A tyrosine set among glycines in a loop marks this site on the target, 5-formyltetrahydrofolate cyclo-ligase from Eubacteriales. The binder is a helical minibinder of 82 residues. Every complex described here is a computed model, and every binding outcome is a prediction drawn from such models.

Target sequence: MFISSKVYEDAGTVCCYASFGSEVPTEEIIEESLRRGKCAAVPKVTGKQKMKFALIHSMADLKAGFHGIPEPESWCREIPKCGSKLLVIVPGVVFDRAGNRIGYGGGYYDSYLKQADCIKVGVAFDFQCVEQIVPEVHDVPVDYIITEKEMITCRQACQEIR

Starting binder sequence: MSAAERRAQRNADFPRLYVAAMEALGDPSPETIAEGLEEYMRETGATPVELAKAFSGLPATPITDLMIEFALEQLRRERAAQ

Predicted structure:
């Protein structure tokens, strides 16, 4: 299970979207992170293909945002894209076992992840994992995929060993 | 023109044109959106993954969100039938 994994245990800051509609529910991840004393951050759109993560201290720090999607209040502090033990939960419509994904459009996560130094964890239902996705040139793959059935290790870059 | 080239051309044109058509209707029902997508899949052989990729390449709107939700539901049904 993801919450008991070493990847999650070692994370100091967990950046996680606030799920909406038929998305994989993320409230448990956010609430557990806060309960354990980790920093929790939720995304906010700041422009075309631009987003940032802002710290929250409880679910009450979220307001209905663009199209009713929960976003951090304006006074929530933005986190840096680099930091010790930064973990980003990455949404997607489909994933493959190599960590490629098809997102919800707009390219917000690919743009963010290109500039971030973080562990990238895709969260999906098992049915959303497909055999193969042909990536676009600038797509950023995830490092892990978590489903209700398994945790998939997608890739191990030598630079992560340091 | 090969079959693969015709499929690629239809995929490139269809998502934008279908979104524009549904926007012209104003507030189309999910059922109305699904009917056109089901017909497109039957005619072209497009898979749910291909459909999701096509619409995810467009600016996100409530209408493109519904089209991606349709694709996701089709994928769910395919996997349940296995």
């Amino acid at each position: 299970m993801f919450i008991s994994s070493k990847v999650y245990e070692d994370a100091g800051t967990v950046c996680c979207y606030a799920s909406f509609g038929s998305e994989v529910p993320t409230e448990e991840i956010i609430e557990e992170s806060l309960r354990r004393g980790k920093c929790a951050a939720v995304p906010k759109v700041t422009g075309k293909q631009k987003m940032k993560f802002a710290l929250i201290h409880s679910m009450a720090d979220l307001k209905a945002g663009f199209h009713g999607i929960p976003e951090p209040e304006s006074w929530c502090r933005e986190i840096p894209k680099c930091g010790s033990k930064l973990l980003v939960i990455v949404p997607g419509v489909v994933f493959d076992r190599a960590g490629n994904r098809i997102g919800y459009g707009g390219g917000y996560y690919d743009s963010y992840l290109k500039q971030a130094d973080c562990i990238k964890v895709g969260v999906a239902f098992d049915f959303q994992c497909v055999e193969q996705i042909v990536p676009e040139v600038h797509d950023v793959p995830v490092d892990y995929i978590i489903t209700e059935k398994e945790m998939i290790t997608c890739r191990q870059a030598c630079q992560e060993i340091r | 023109m090969s079959a693969a080239e015709r499929r690629a051309q239809r995929n490139a044109d269809f998502p934008r044109l279908y979104v524009a058509a549904m926007e012209a209707l104003g507030d189309p029902s999910p059922e109305t959106i699904a009917e056109g997508l089901e017909e497109y899949m039957r005619e072209t052989g497009a898979t749910p993954v291909e459909l999701a990729k096509a619409f995810s390449g467009l600016p996100a709107t409530p209408i493109t969100d519904l089209m991606i939700e349709f694709a996701l539901e089709q994928l769910r049904r395919e996997r349940a039938a296995q």

What happens when the binder's loop residue Leu58 changes to Gln? Predicted binding stays about the same, so the starting design is retained. The leucine has no steady target contact, and the glutamine only grazes the target's Gly106.

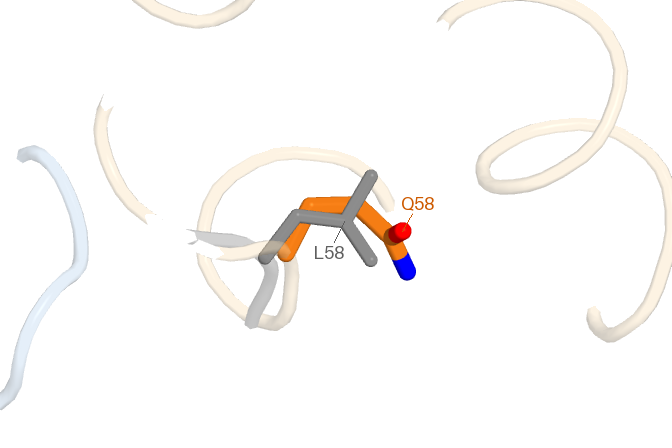
Leu58 to Gln, with the old side chain gray and the new one orange; target residues, blue in other close-ups, are too distant to be drawn. These views use one predicted model apiece and draw its polar contacts as dashes; the text follows the consensus of the predictions, so the two can differ.

How does the design fare with Lys53 to Arg in helix 3 and Ala71 to Ile in helix 4? It is a far better predicted binder, and both changes are carried forward. Like the lysine, Arg53 rests against the target's Ile102, hydrogen-bonds to the Val134 backbone and forms a salt bridge with Glu136. It also packs against Glu136 and adds a salt bridge to Asp139, plausibly because its broad guanidinium group can span two carboxylates. Ile71 merely brushes the target's Val93, but with both changes made together, neither can take sole credit.

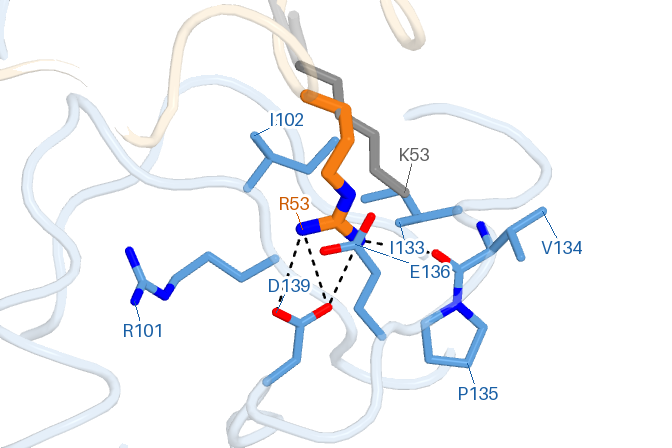
Lys53 to Arg, with the target's Ile102, Val134, Glu136 and Asp139.

What follows from changing Arg53 to Pro? The result is a far poorer predicted binder than the best design so far. Proline still meets the target's Ile102 but loses both salt bridges and the hydrogen bond to Val134. Lacking an amide hydrogen, it may also disturb helix 3.

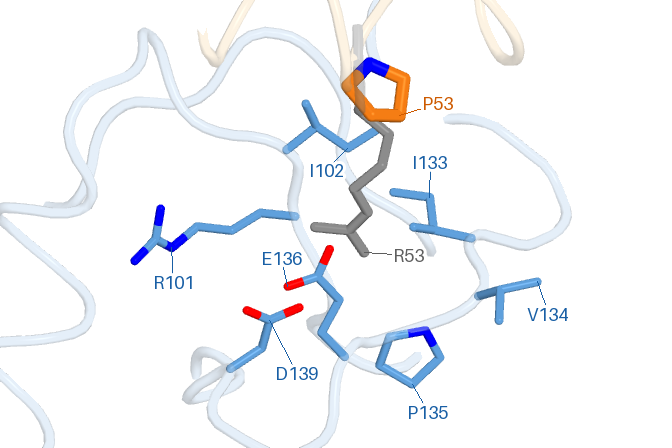
Arg53 to Pro, with the target's Ile102, Val134, Glu136 and Asp139.

What does Ala60 to Arg do in the binder's loop? It makes a better predicted binder and is kept. Alanine hardly reaches the target's His67, whereas arginine forms a salt bridge with the target's Glu23 and lies against its Tyr104. A long, positive side chain seems well suited to an acid next to an aromatic ring.

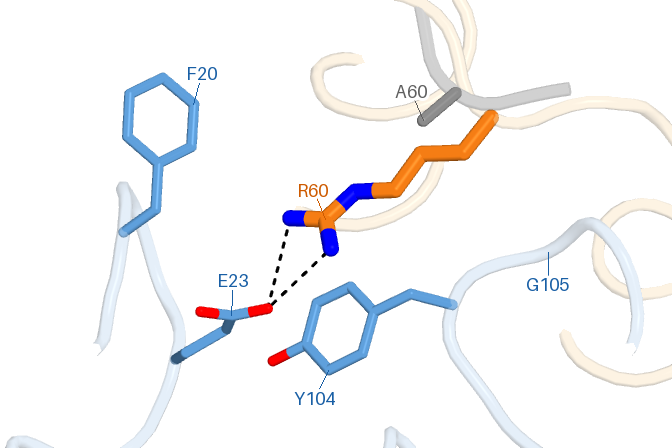
Ala60 to Arg, with the target's Phe20, Glu23, Tyr104 and Gly105.

How does Ile68 to His, in helix 4, compare? Predicted binding is much the same, and isoleucine stays. Both side chains sit against the target's Val93 and Tyr104. Histidine adds a hydrogen bond to the Tyr104 backbone, a gain perhaps offset by the cost of burying a polar ring.

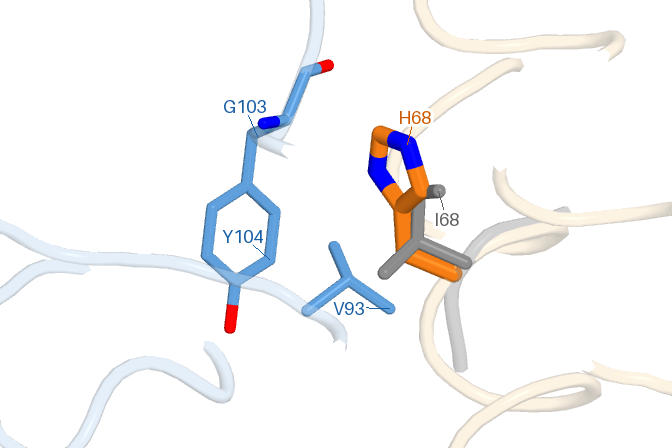
Ile68 to His, with the target's Val93, Gly103 and Tyr104.

What about Leu75 to Trp, further along that helix? This design is a much poorer predicted binder. Leucine touches the target only lightly, while tryptophan presses against its Val94, Phe127, Gln128 and Val130. Meanwhile the binder's Val49 loses contact with Val130, and its Arg79 loses a salt bridge to the target's Asp126. The bulky ring may be crowding out its neighbors.

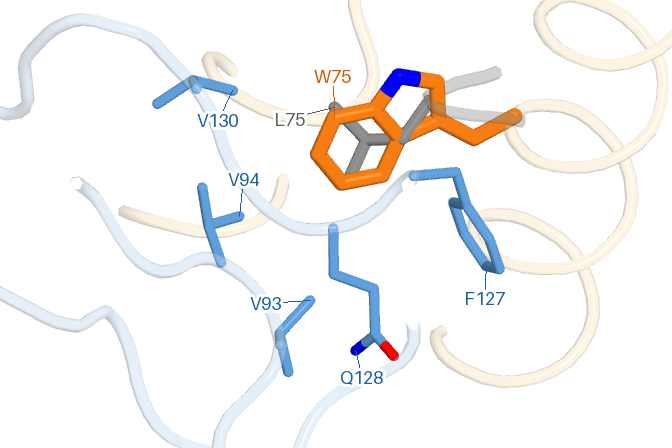
Leu75 to Trp, with the target's Val94, Phe127, Gln128 and Val130.

What is the effect of Leu17 to Glu in helix 1? The design is a comparable predicted binder, and the change is dropped. Neither residue makes steady contact with the target, which probably explains why the new charge matters little.

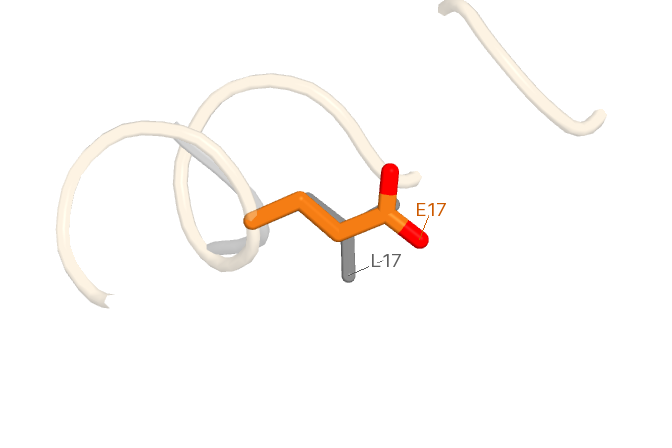
Leu17 to Glu, with no target residue near enough to draw.

What if Ser56 changes to Gln in helix 3, and Leu72 to Ser in helix 4? The pair gives a poorer predicted binder. Gln56 retains a backbone hydrogen bond with the target's Gly106 and adds bonds to Gly105 and Glu136, though the binder's Leu58 loses its own backbone bond to Gly106. Ser72 still touches the target's Phe127 but gives up the leucine's contacts with Val93 and Gln128. Lost packing may outweigh the new polar contacts, although neither change is tested alone.

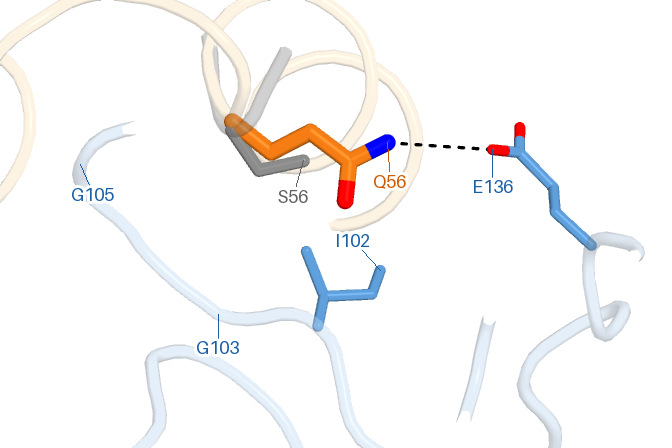
Ser56 to Gln, with the target's Ile102, Gly103, Gly105 and Glu136.

How does Arg79 to Phe fare, near the end of helix 4? It is neither a better nor a poorer predicted binder, so arginine remains. Phenylalanine preserves the packing against the target's Asp126 and Phe127, without the salt bridge to Asp126 or the hydrogen bonds to the Asp126 and Cys129 backbones. The binder's Leu75 now settles against Phe127, so nonpolar contact may make up the difference.

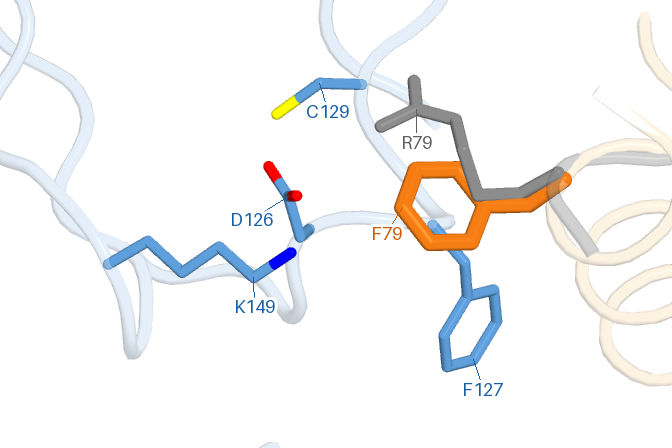
Arg79 to Phe, with the target's Asp126, Phe127 and Cys129.

What comes of combining Leu17 to Glu with Ile68 to Phe? Predicted binding is about level with the best design so far, and neither change is kept. Glu17 again has no steady partner, while Phe68 covers the target's Val93 and Tyr104 as isoleucine does. Position 68 appears to accept several sizable side chains.

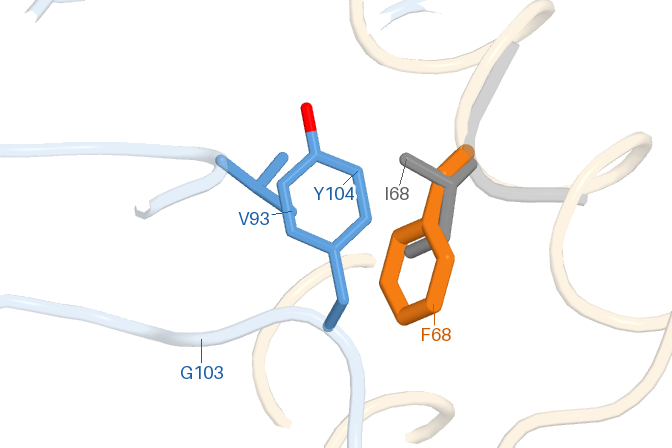
Ile68 to Phe, with the target's Val93, Gly103 and Tyr104.

Where does Arg53 to Glu leave the design? It becomes a poorer predicted binder. The arginine's packing, hydrogen bond and salt bridges disappear, and a negative charge now sits near the target's Glu136, where repulsion is likely.

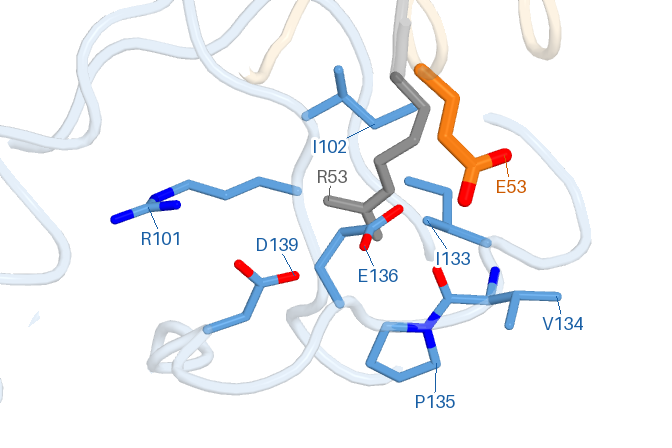
Arg53 to Glu, with the target's Ile102, Val134, Glu136 and Asp139.

What happens with Ala52 to Trp, next door in helix 3? A poorer predicted binder results. Alanine just skims the target's Val93, Val94 and Ile102, while tryptophan packs against Val93, Ile102 and Tyr104 and hydrogen-bonds to the Gly103 backbone. These added contacts do not explain the decline, though the ring may be too large to fit without strain.

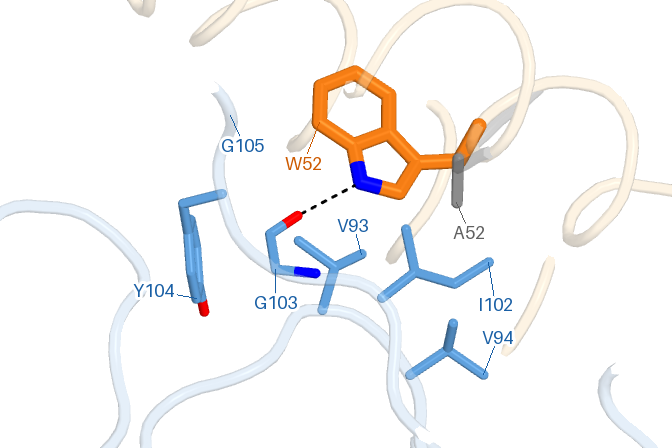
Ala52 to Trp, with the target's Val93, Ile102, Gly103 and Tyr104.

And Arg76 to Met, in helix 4? The two designs are similar predicted binders, and arginine is retained. Either side chain leans on the target's Phe127, suggesting that this contact relies on a long hydrocarbon stretch more than on charge.

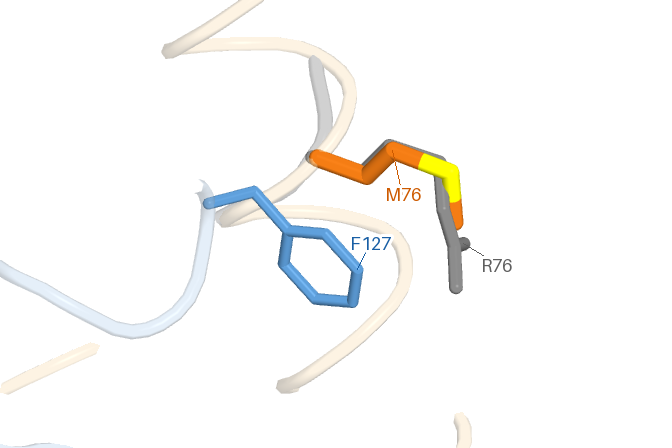
Arg76 to Met, with the target's Phe127.

What do Ala52 to Ile and Arg53 to Gly produce together? They yield a far poorer predicted binder. Ile52 makes fuller contact with the target's Val93, Val94 and Ile102, but Gly53 scarcely reaches Ile102 and loses all the arginine's polar contacts. The binder's Arg79 also loses its salt bridge. Removing Arg53 is a likely cause, given the other changes at that position, but Ile52 may contribute.

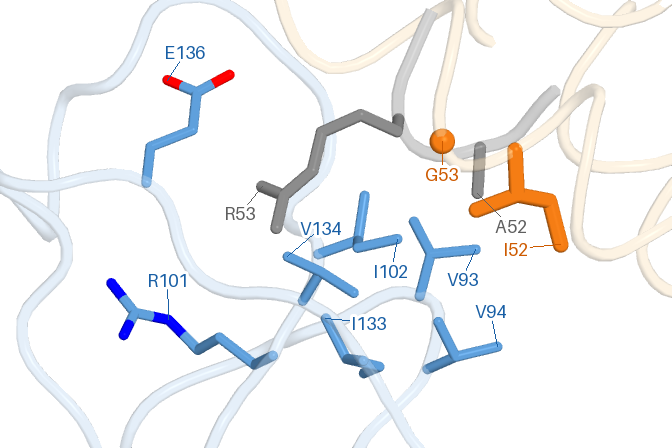
Ala52 to Ile and Arg53 to Gly, with the target's Val93, Val94, Ile102 and Glu136.

How do Arg53 to Tyr and Ser56 to Asn compare with the best design so far? Together they make a poorer predicted binder. Tyrosine holds on to the target's Ile102 and the Val134 backbone and adds contact with Ile133, but forms neither salt bridge. Asn56 trades the backbone bond with the target's Gly106 for a bond to Gly105 and packing against Ile102. The missing positive charge probably matters, though the two effects cannot be separated.

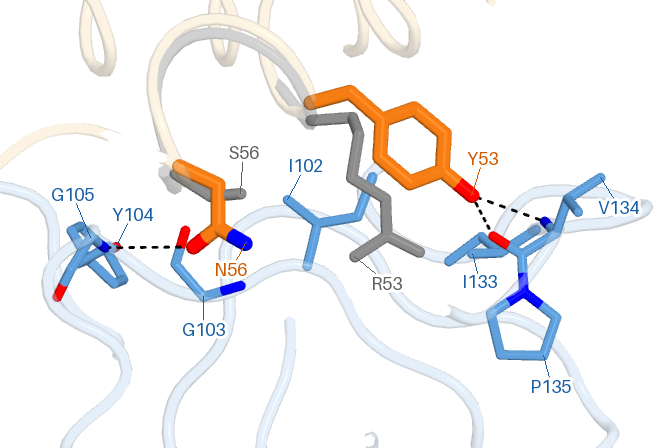
Arg53 to Tyr and Ser56 to Asn, with the target's Ile102, Gly105, Ile133 and Val134.

What results from Leu72 to Arg alongside Arg79 to His? The design is a poorer predicted binder. Arg72 hydrogen-bonds to the target's Ser22 and still meets Phe127, but no longer packs against Val93 or Gln128. His79 stays against the target's Asp126 and Phe127, with a hydrogen bond to Asp126 replacing the salt bridge and backbone bonds. Both designs with a polar residue at 72 fall behind, hinting at a preference for a hydrophobic one, but each carries a second change.

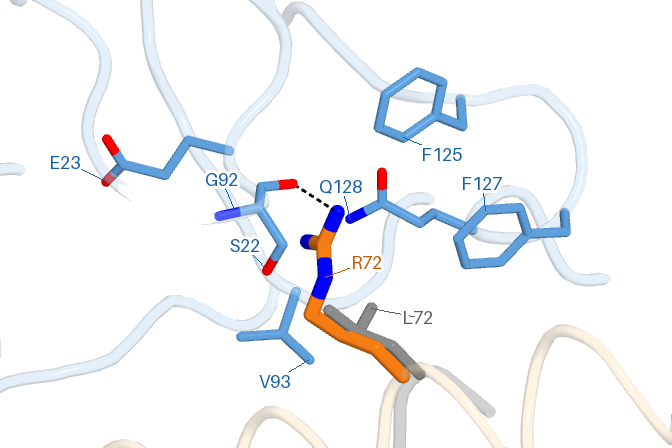
Leu72 to Arg, with the target's Ser22, Val93, Phe127 and Gln128.

What does Pro15 to Ala do in helix 1? It gives a better predicted binder and is kept. Neither residue has a steady target contact, so the contacts offer no explanation. Alanine favors helices far more than proline does and may steady the binder's own fold.

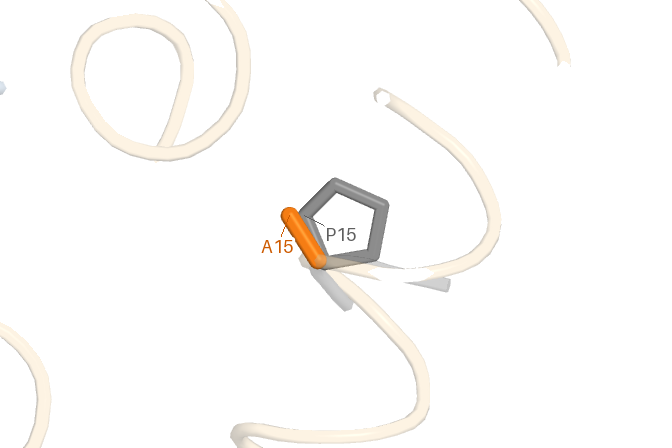
Pro15 to Ala, with no target residue near enough to draw.

The best design overall combines Pro15 to Ala, Lys53 to Arg, Ala60 to Arg and Ala71 to Ile. It is a far better predicted binder than the starting design, and its interface is modeled with confidence.

Final binder sequence: MSAAERRAQRNADFARLYVAAMEALGDPSPETIAEGLEEYMRETGATPVELARAFSGLPRTPITDLMIEFILEQLRRERAAQ

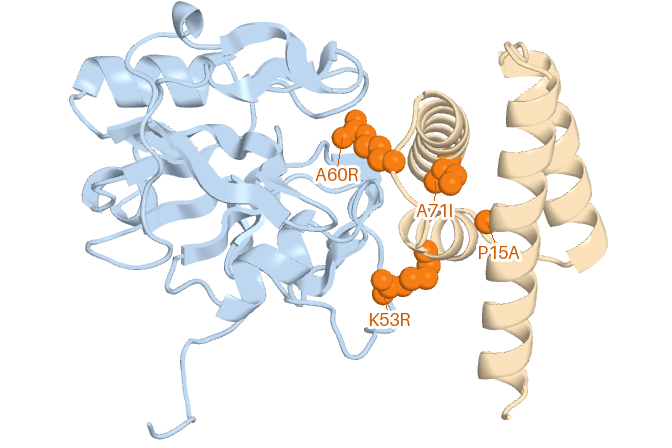
The whole final complex, with the target pale blue, the binder pale orange and the side chains that differ from the start as orange spheres.

Against this target, the predictions favor two arginines facing acidic residues. The binder's Arg53 joins the target's Glu136 and Asp139 while resting on Ile102, and its Arg60 reaches the target's Glu23 and Tyr104. They also favor nonpolar packing on the target's Val93, Tyr104, Phe127 and Val130, supplied by the binder's Val49, Ile68 and Leu72. There is latitude at binder position 68 for His or Phe, at 76 for Met and at 79 for Phe, while away from the interface alanine is preferred to proline at 15.

The changes to avoid, by these predictions, are replacing Arg53, placing tryptophan at 52 or 75 and, less certainly, making position 72 polar. Extra contacts alone do not ensure a better predicted binder, especially when they come at the expense of existing ones.